Fitting a nanobody to an acidic site on a (2Fe-2S)-binding protein

How does one protein grip another whose surface is crowded with carboxylates? These groups are comfortable in water, and a binder that covers them must make up for the water it displaces. That is the problem at our site, on a (2Fe-2S)-binding protein from Nitrososphaerota. Every structure and binding effect here is predicted by computer, and none is measured at the bench.

Here is the target: MTVEGAFANVNDMEPDSSIVFPYPRTGDAEKDAEPFRRYQLIRLASDAGGDANDVSSLRIYSMVCVHLWCLWDYIEGREIEVDGEKLTGNIECPCHGSNYDPRTGQAHKGPAMLQSKPNDALPTLPVEVDEKGDVWVLPPDTALDKNGVVGMGRYVEL

And here is the starting nanobody: QVQLVESGGGLVQAGGSLRLSCAASGRTDSINRVGWFRQAQGKEREFVATITVSNGIAYYTNSVKGRFTISRDDATNTVYLQMNSLKPEDTAIYYCAAKELVREGRGFVRRKYAYWGQGTQVTVSS

Folding the sequences together gives this model.
């Protein structure tokens, strides 16, 4: 499954950018807008490793902040410093100021940092890139029941 | 509405240079990034270079790094692509595109290349 049909291709996606998509996609606009179906595919900025036209440049994270479940966004061009390293691009939640490192999903600012591991990082989805540069989203590693529950109290109906 | 008008394409020998221009007009206050994409005959469109309006940071696809330079003139709302050391594989239709920020509810802003020029042909002969 491609992330966005004809538009989900690493060659057509500049560094320091992102695409919002639903997972699992149902085709029903109301269901596909549910917060726990919302993910972002991020192509990292050049200084964060985003220049290669392969999977190493890409990350997929749930848009639901681990603190109190607000929706975060990826802020293109935002300069940050994480563990002494200066980077471009930041994941920012508007509600209480949690920020996450785009490379790892790890909280680096705000109340999300205070959650017990591994709940101080955003849930991810596996990603692959094929020979044409098309991006494929894979099922998560977590156990699913018939309703598509994605652990850590997150739940979506399939 | 935003209009983008490209100019500066043409025929050039390998090793030569061209400068493409993209003049933007209309309601440009929502544009966060302007860029160049190219499509060679029989191939899919690819990203070439982009520049972020607010801070001037540029990104380049690997095959053009060190040869192409993107820049912006704020006074004229014009973005330039200086293409040096051109190679036959740079032959393509070059499109200017503008990425719009569109507010989509609760703290989320959609970023989409919503405006595209008609394209300008660049042909590099061996």
């Amino acid at each position: 499954m491609t992330v966005e049909g004809a538009f989900a291709n690493v060659n057509d996606m500049e560094p320091d950018s992102s695409i919002v998509f639903p997972y699992p996609r149902t085709g029903d606009a109301e269901k596909d807008a549910e917060p726990f179906r919302r993910y972002q595919l991020i192509r990292l900025a050049s200084d964060a490793g985003g220049d290669a036209n392969d999977v190493s440049s890409l990350r997929i994270y749930s848009m639901v902040c681990v603190h109190l479940w607000c929706l975060w966004d990826y802020i293109e061009g935002r300069e940050i410093e994480v563990d002494g390293e200066k980077l471009t691009g930041n994941i920012e939640c508007p509600c209480h100021g949690s920020n996450y490192d785009p490379r790892t999903g790890q909280a680096h600012k705000g109340p999300a940092m205070l959650q017990s591991k591994p709940n101080d990082a955003l849930p991810t989805l596996p990603v692959e890139v094929d020979e044409k540069g098309d991006v494929w989203v894979l099922p998560p590693d977590t156990a699913l029941d018939k309703n598509g529950v994605v652990g850590m109290g997150r739940y979506v109906e399939l | 509405q935003v209009q983008l008008v490209e100019s500066g394409g043409g025929l050039v020998q390998a090793g030569g240079s061209l400068r493409l221009s993209c003049a933007a007009s209309g309601r440009t206050d929502s544009i966060n990034r302007v860029g160049w994409f190219r499509q060679a005959q029989g191939k899919e469109r690819e990203f070439v270079a982009t520049i972020t309006v607010s801070n001037g940071i540029a990104y380049y696809t690997n095959s053009v790094k060190g040869r192409f330079t993107i820049s912006r003139d704020d006074a004229t709302n014009t973005v330039y692509l200086q293409m040096n050391s051109l190679k036959p594989e740079d032959t393509a239709i070059y499109y200017c595109a503008a990425k719009e920020l569109v507010r989509e509810g609760r703290g989320f802003v959609r970023r989409k290349y919503a405006y595209w020029g008609q394209g300008t042909q660049v042909t590099v002969s061996s």

Numbering is sequential along each chain, not by an antibody scheme. The nanobody meets the target with its framework and its loops, CDR1, CDR2 and CDR3. Each round mutates the parent sequence, meaning the best design so far.

We begin with asparagine 32 to aspartate in CDR1 and tyrosine 59 to isoleucine in CDR2. The result is a large predicted loss, with no reliable binding arrangement. In the parent, Asn32 hydrogen-bonds to target Glu76, while Tyr59 lies against target Pro15, Asp16, Ala45 and Ser46 and hydrogen-bonds to Asp16. Charge repulsion or the missing tyrosine could be responsible.

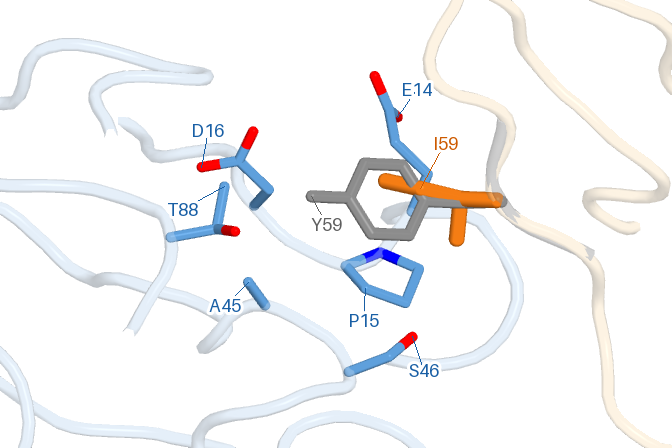
Tyrosine 59 to isoleucine, overlaid on the parent's pose, with the old side chain gray, the new one orange, and target residues including Pro15 and Asp16 blue. Here and below, any dashes link polar atoms that lie close in one sampled model; the text counts only contacts that most of the models share.

Alanine 58 to threonine, in CDR2, brings a predicted gain. Neither side chain makes lasting contact with the target, so the contacts do not explain it. Thr58 joins the parent sequence.

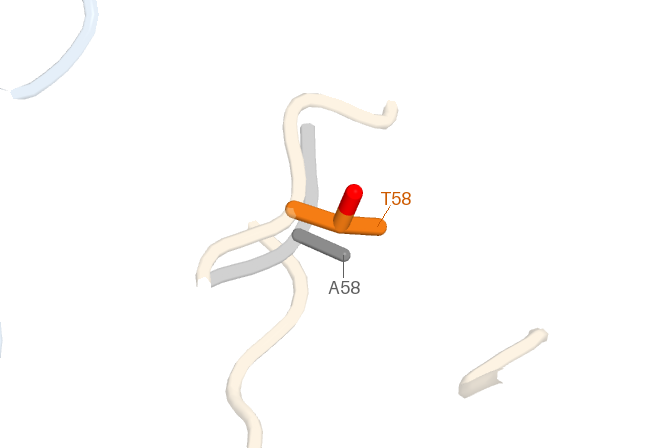
Alanine 58 to threonine, with no target residue near enough to show.

In CDR3, arginine 110 to glutamate with arginine 111 to lysine gives a large predicted loss and no credible complex. Arg110 has no regular partner, but Arg111 forms a salt bridge with target Asp73 and hydrogen-bonds to the target backbone at Tyr74. Lysine may fail to reproduce that geometry, or the acidic surface may repel the glutamate.

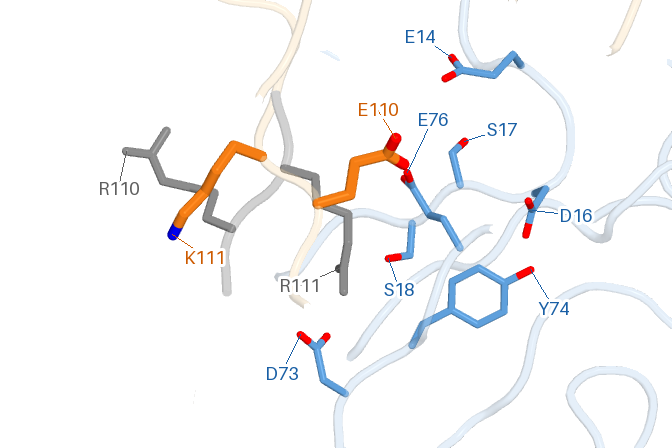
Arginine 110 to glutamate and arginine 111 to lysine, overlaid near target Asp73, Tyr74 and Glu76.

Next comes isoleucine 57 to threonine in CDR2, a predicted loss. Isoleucine rests against target Gly77 and Glu79. The smaller, more polar threonine lets go of them, and binder Tyr59 loses touch with target Ala45, suggesting that bulk here supports the loop's packing.

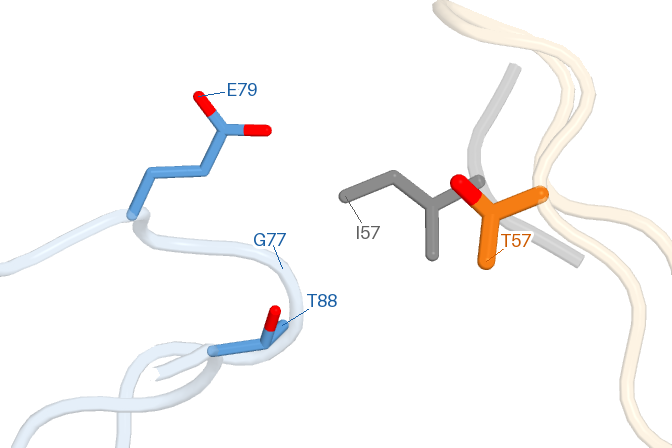
Isoleucine 57 to threonine, beside target Gly77, Glu79 and Thr88.

Pairing tyrosine 59 to tryptophan with arginine 111 to glycine produces a predicted loss. The nanobody shifts, and tryptophan settles on target Glu14 and Pro15 without the hydrogen bond to Asp16. Glycine gives up the salt bridge to target Asp73 and only grazes Glu76. Either mutation could carry the cost.

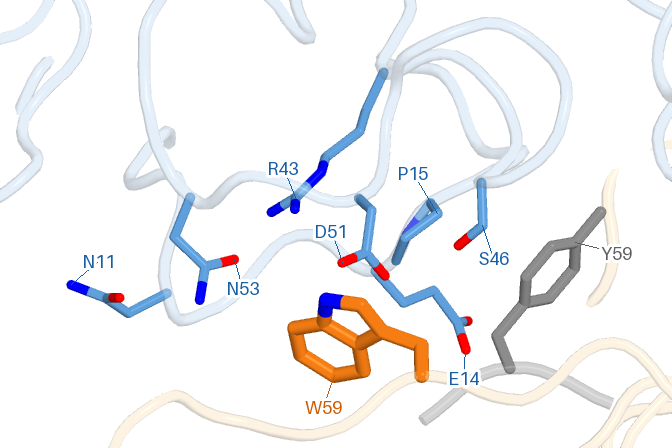
Tyrosine 59 to tryptophan, among target residues including Glu14 and Pro15.

Now take asparagine 55 to glycine and tyrosine 59 to methionine, both in CDR2. The prediction is a loss. Glycine drops a hydrogen bond to the backbone of target Gly77, and methionine reaches target Glu14 and Pro15 but leaves Asp16. As the binder moves, its Arg33 also releases Asp16, so the damage may be spread around.

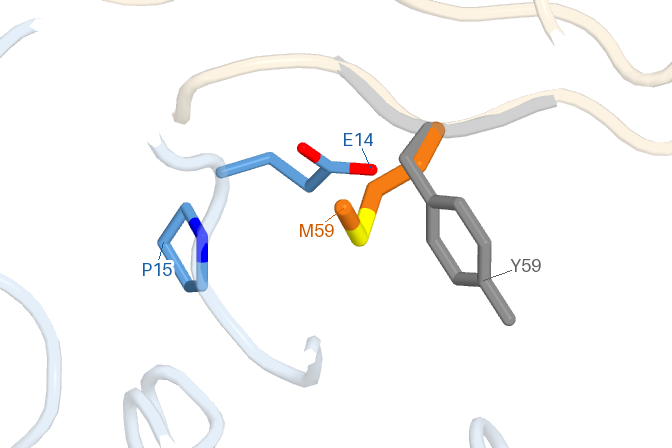
Tyrosine 59 to methionine, with the parent overlaid on the new pose, by target Glu14 and Pro15.

Tyrosine 59 to phenylalanine, on its own, yields a predicted loss. The ring keeps the same packing partners, but without the hydroxyl there is no hydrogen bond to target Asp16. This clean comparison suggests that the bond itself matters.

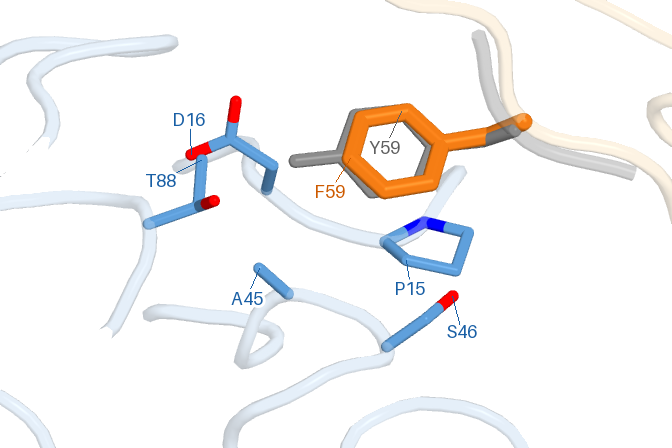
Tyrosine 59 to phenylalanine, near target Pro15, Asp16, Ala45 and Ser46.

With isoleucine 57 to leucine, we get a predicted loss. Leucine trades target Gly77 and Glu79 for Asp47 and Thr88, and the repositioned nanobody loses the backbone hydrogen bond between its Phe47 and target Asn11. Since the side chains are isomers, shape appears to count as well as size.

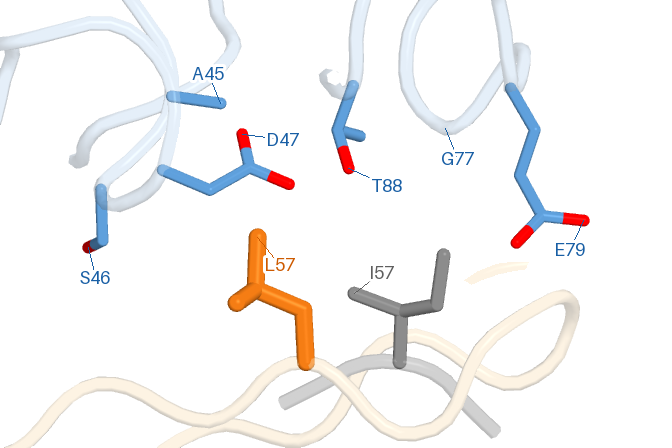
Isoleucine 57 to leucine, amid target Asp47, Gly77, Glu79 and Thr88.

Changing lysine 99 to methionine in CDR3 causes a large predicted loss. Lysine forms salt bridges with target Glu14 and Glu76. Methionine is similarly long and flexible but neutral, and the variant finds no convincing placement, so the charge is probably what matters.

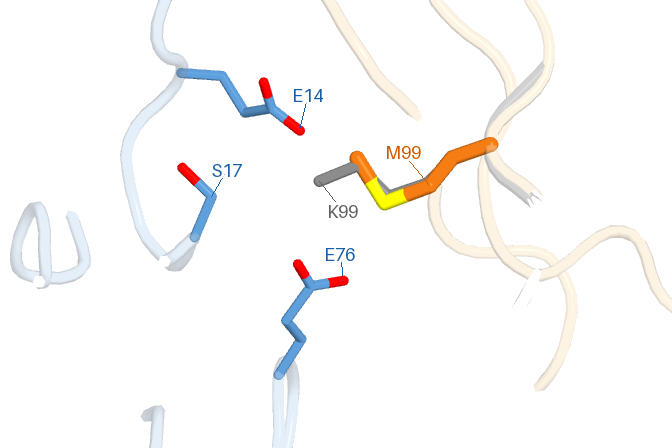
Lysine 99 to methionine, overlaid near target Glu14, Ser17 and Glu76.

For tyrosine 113 to arginine, also in CDR3, the predicted loss is large. Tyrosine leans on target Glu14 and hydrogen-bonds to it, whereas arginine finds no stable partner. Binder Lys112 gains a salt bridge to target Glu76, but other contacts fall away. Positive charge alone, it seems, cannot replace a well-placed side chain.

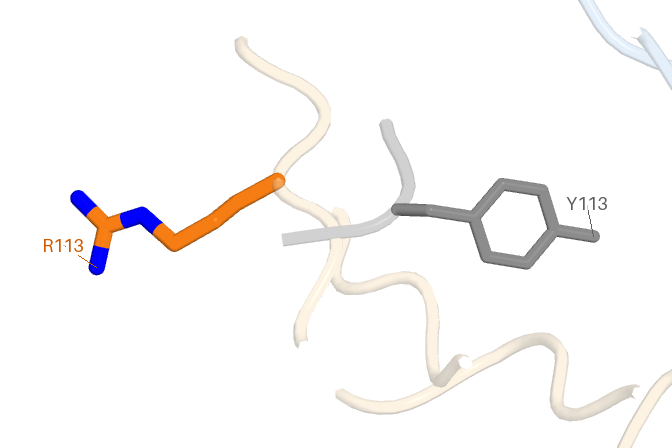
Tyrosine 113 to arginine, with the parent overlaid on the new pose and no target residue close enough to draw.

Threonine 52 to phenylalanine, in CDR2, gives a predicted gain. Threonine makes no consistent contact, while the ring reaches target Asp16, Glu76 and Gly77. The added packing apparently outweighs some lost polar contacts, including binder Arg33's salt bridge to Asp16. We carry Phe52 forward.

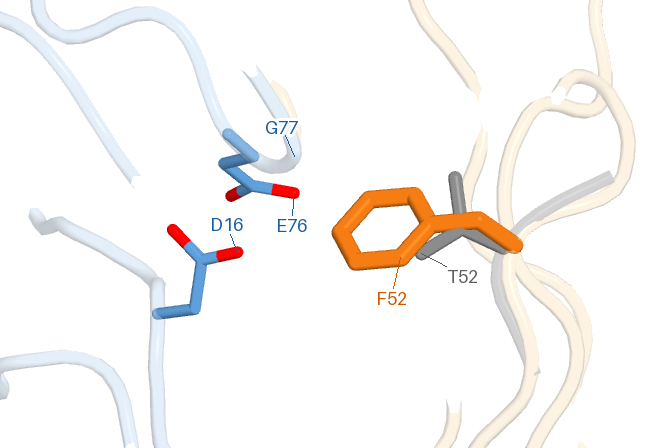
Threonine 52 to phenylalanine, beside target Asp16, Glu76 and Gly77.

In CDR1, arginine 33 to phenylalanine leads to a large predicted loss, leaving the binding mode uncertain. Arginine pairs with the charges of target Glu14 and Glu76 and hydrogen-bonds to the backbone at Pro15 and Asp16. A phenyl ring can do neither job, which likely explains the result.

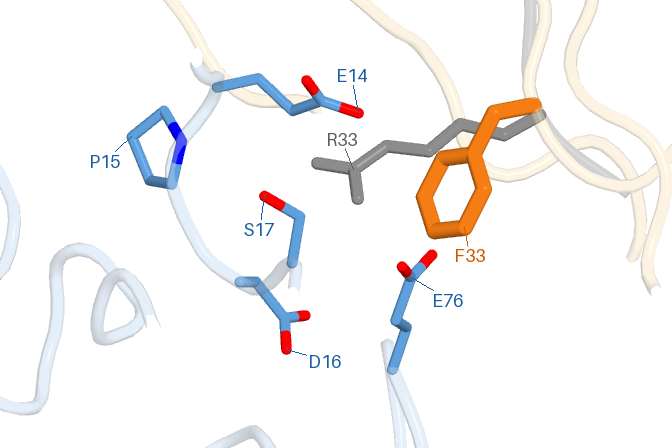
Arginine 33 to phenylalanine, overlaid near target Glu14, Pro15, Asp16 and Glu76.

Phenylalanine 108 to tyrosine, in CDR3, leaves predicted binding essentially unchanged. Contact with target Leu71 gives way to a hydrogen bond with Arg38 and packing against Asp73. It looks like an even trade, and the parent sequence keeps Phe108.

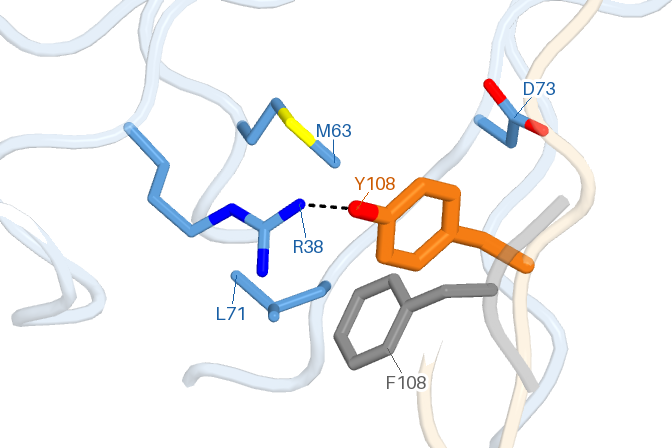
Phenylalanine 108 to tyrosine, among target Arg38, Met63, Leu71 and Asp73.

Combine arginine 33 to asparagine with valine 109 to arginine in CDR3, and a large predicted loss follows, without a dependable pose. Val109 only brushes target Asp73, whereas Arg33 holds salt bridges that short, neutral asparagine cannot make. Losing Arg33 is the likelier cause, though this round does not isolate it.

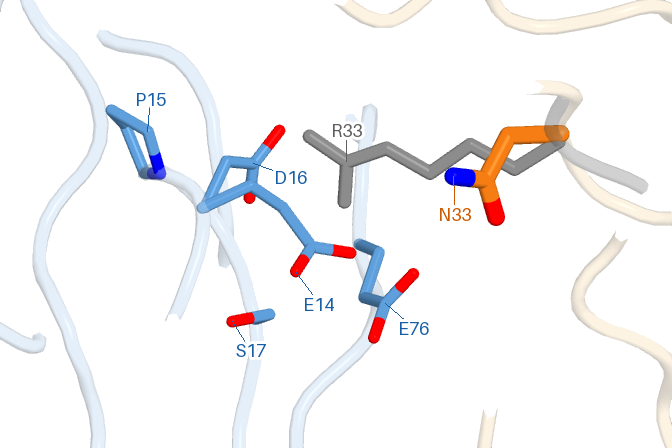
Arginine 33 to asparagine, overlaid near target Glu14, Asp16 and Glu76.

Asparagine 55 to tyrosine together with tyrosine 59 to lysine comes out as a large predicted loss. No trustworthy complex emerges, so we cannot inspect the new contacts. The pair removes the side chains that hydrogen-bond to target Gly77 and Asp16, and lysine's charge evidently does not compensate.

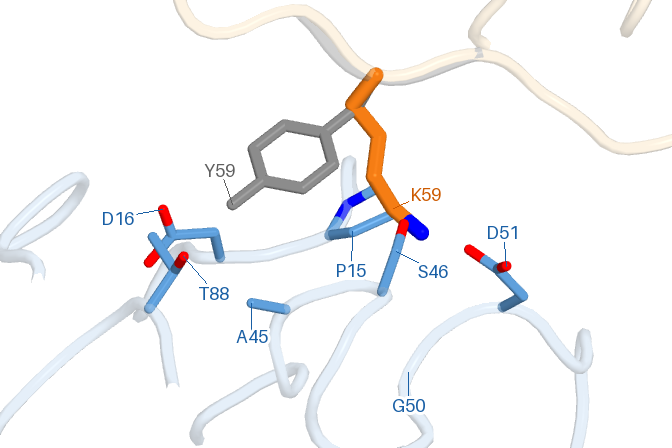
Tyrosine 59 to lysine, overlaid near target Pro15, Asp16, Ala45 and Ser46.

In CDR3, arginine 106 to tyrosine with arginine 110 to glutamine produces a predicted gain. Neither arginine engages the target steadily. Tyr106 lies against the target's helical Ala29, Glu30 and Ala33, and its backbone hydrogen-bonds to target Arg38. Gln110 touches target Val20 and hydrogen-bonds to its backbone. Binder Phe108 also reaches Val20, while Arg111 loses a salt bridge to target Glu76. The wider footprint may explain the gain, but we cannot divide the credit. Both mutations stay.

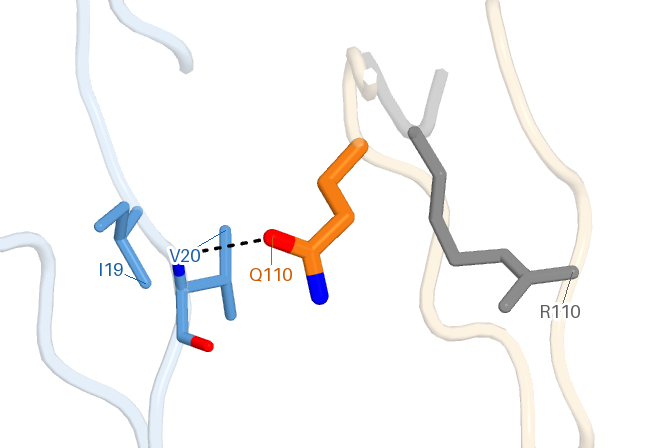
Arginine 110 to glutamine, beside target Ile19 and Val20.

The best design overall carries Phe52, Thr58, Tyr106 and Gln110, and shows a large predicted gain over the start, with a confidently modelled interface.

Its sequence is: QVQLVESGGGLVQAGGSLRLSCAASGRTDSINRVGWFRQAQGKEREFVATIFVSNGITYYTNSVKGRFTISRDDATNTVYLQMNSLKPEDTAIYYCAAKELVREGYGFVQRKYAYWGQGTQVTVSS

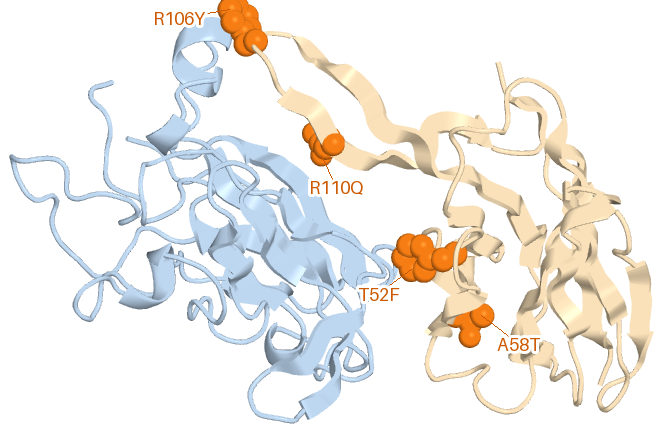
The final complex, with the target pale blue, the binder pale orange, and side chains that differ from the start as orange spheres.

So what does this target want? The predictions favor precisely placed positive charge: binder Arg33 and Lys99 facing target Glu14 and Glu76, and probably Arg111 facing Asp73, although that arginine is never mutated alone. They favor tyrosines at binder positions 59 and 113, each combining packing with a hydrogen bond to an acidic residue.

Around this core, they favor isoleucine at 57, phenylalanine at 52, threonine at 58 for reasons that remain unclear, and the pairing of Tyr106 with Gln110 to extend the reach of CDR3. They argue against neutralizing the central charges, removing the Tyr59 hydroxyl, reshaping Ile57 or exchanging a well-seated tyrosine for a basic residue, and, more tentatively, against adding acidic side chains opposite this acidic surface.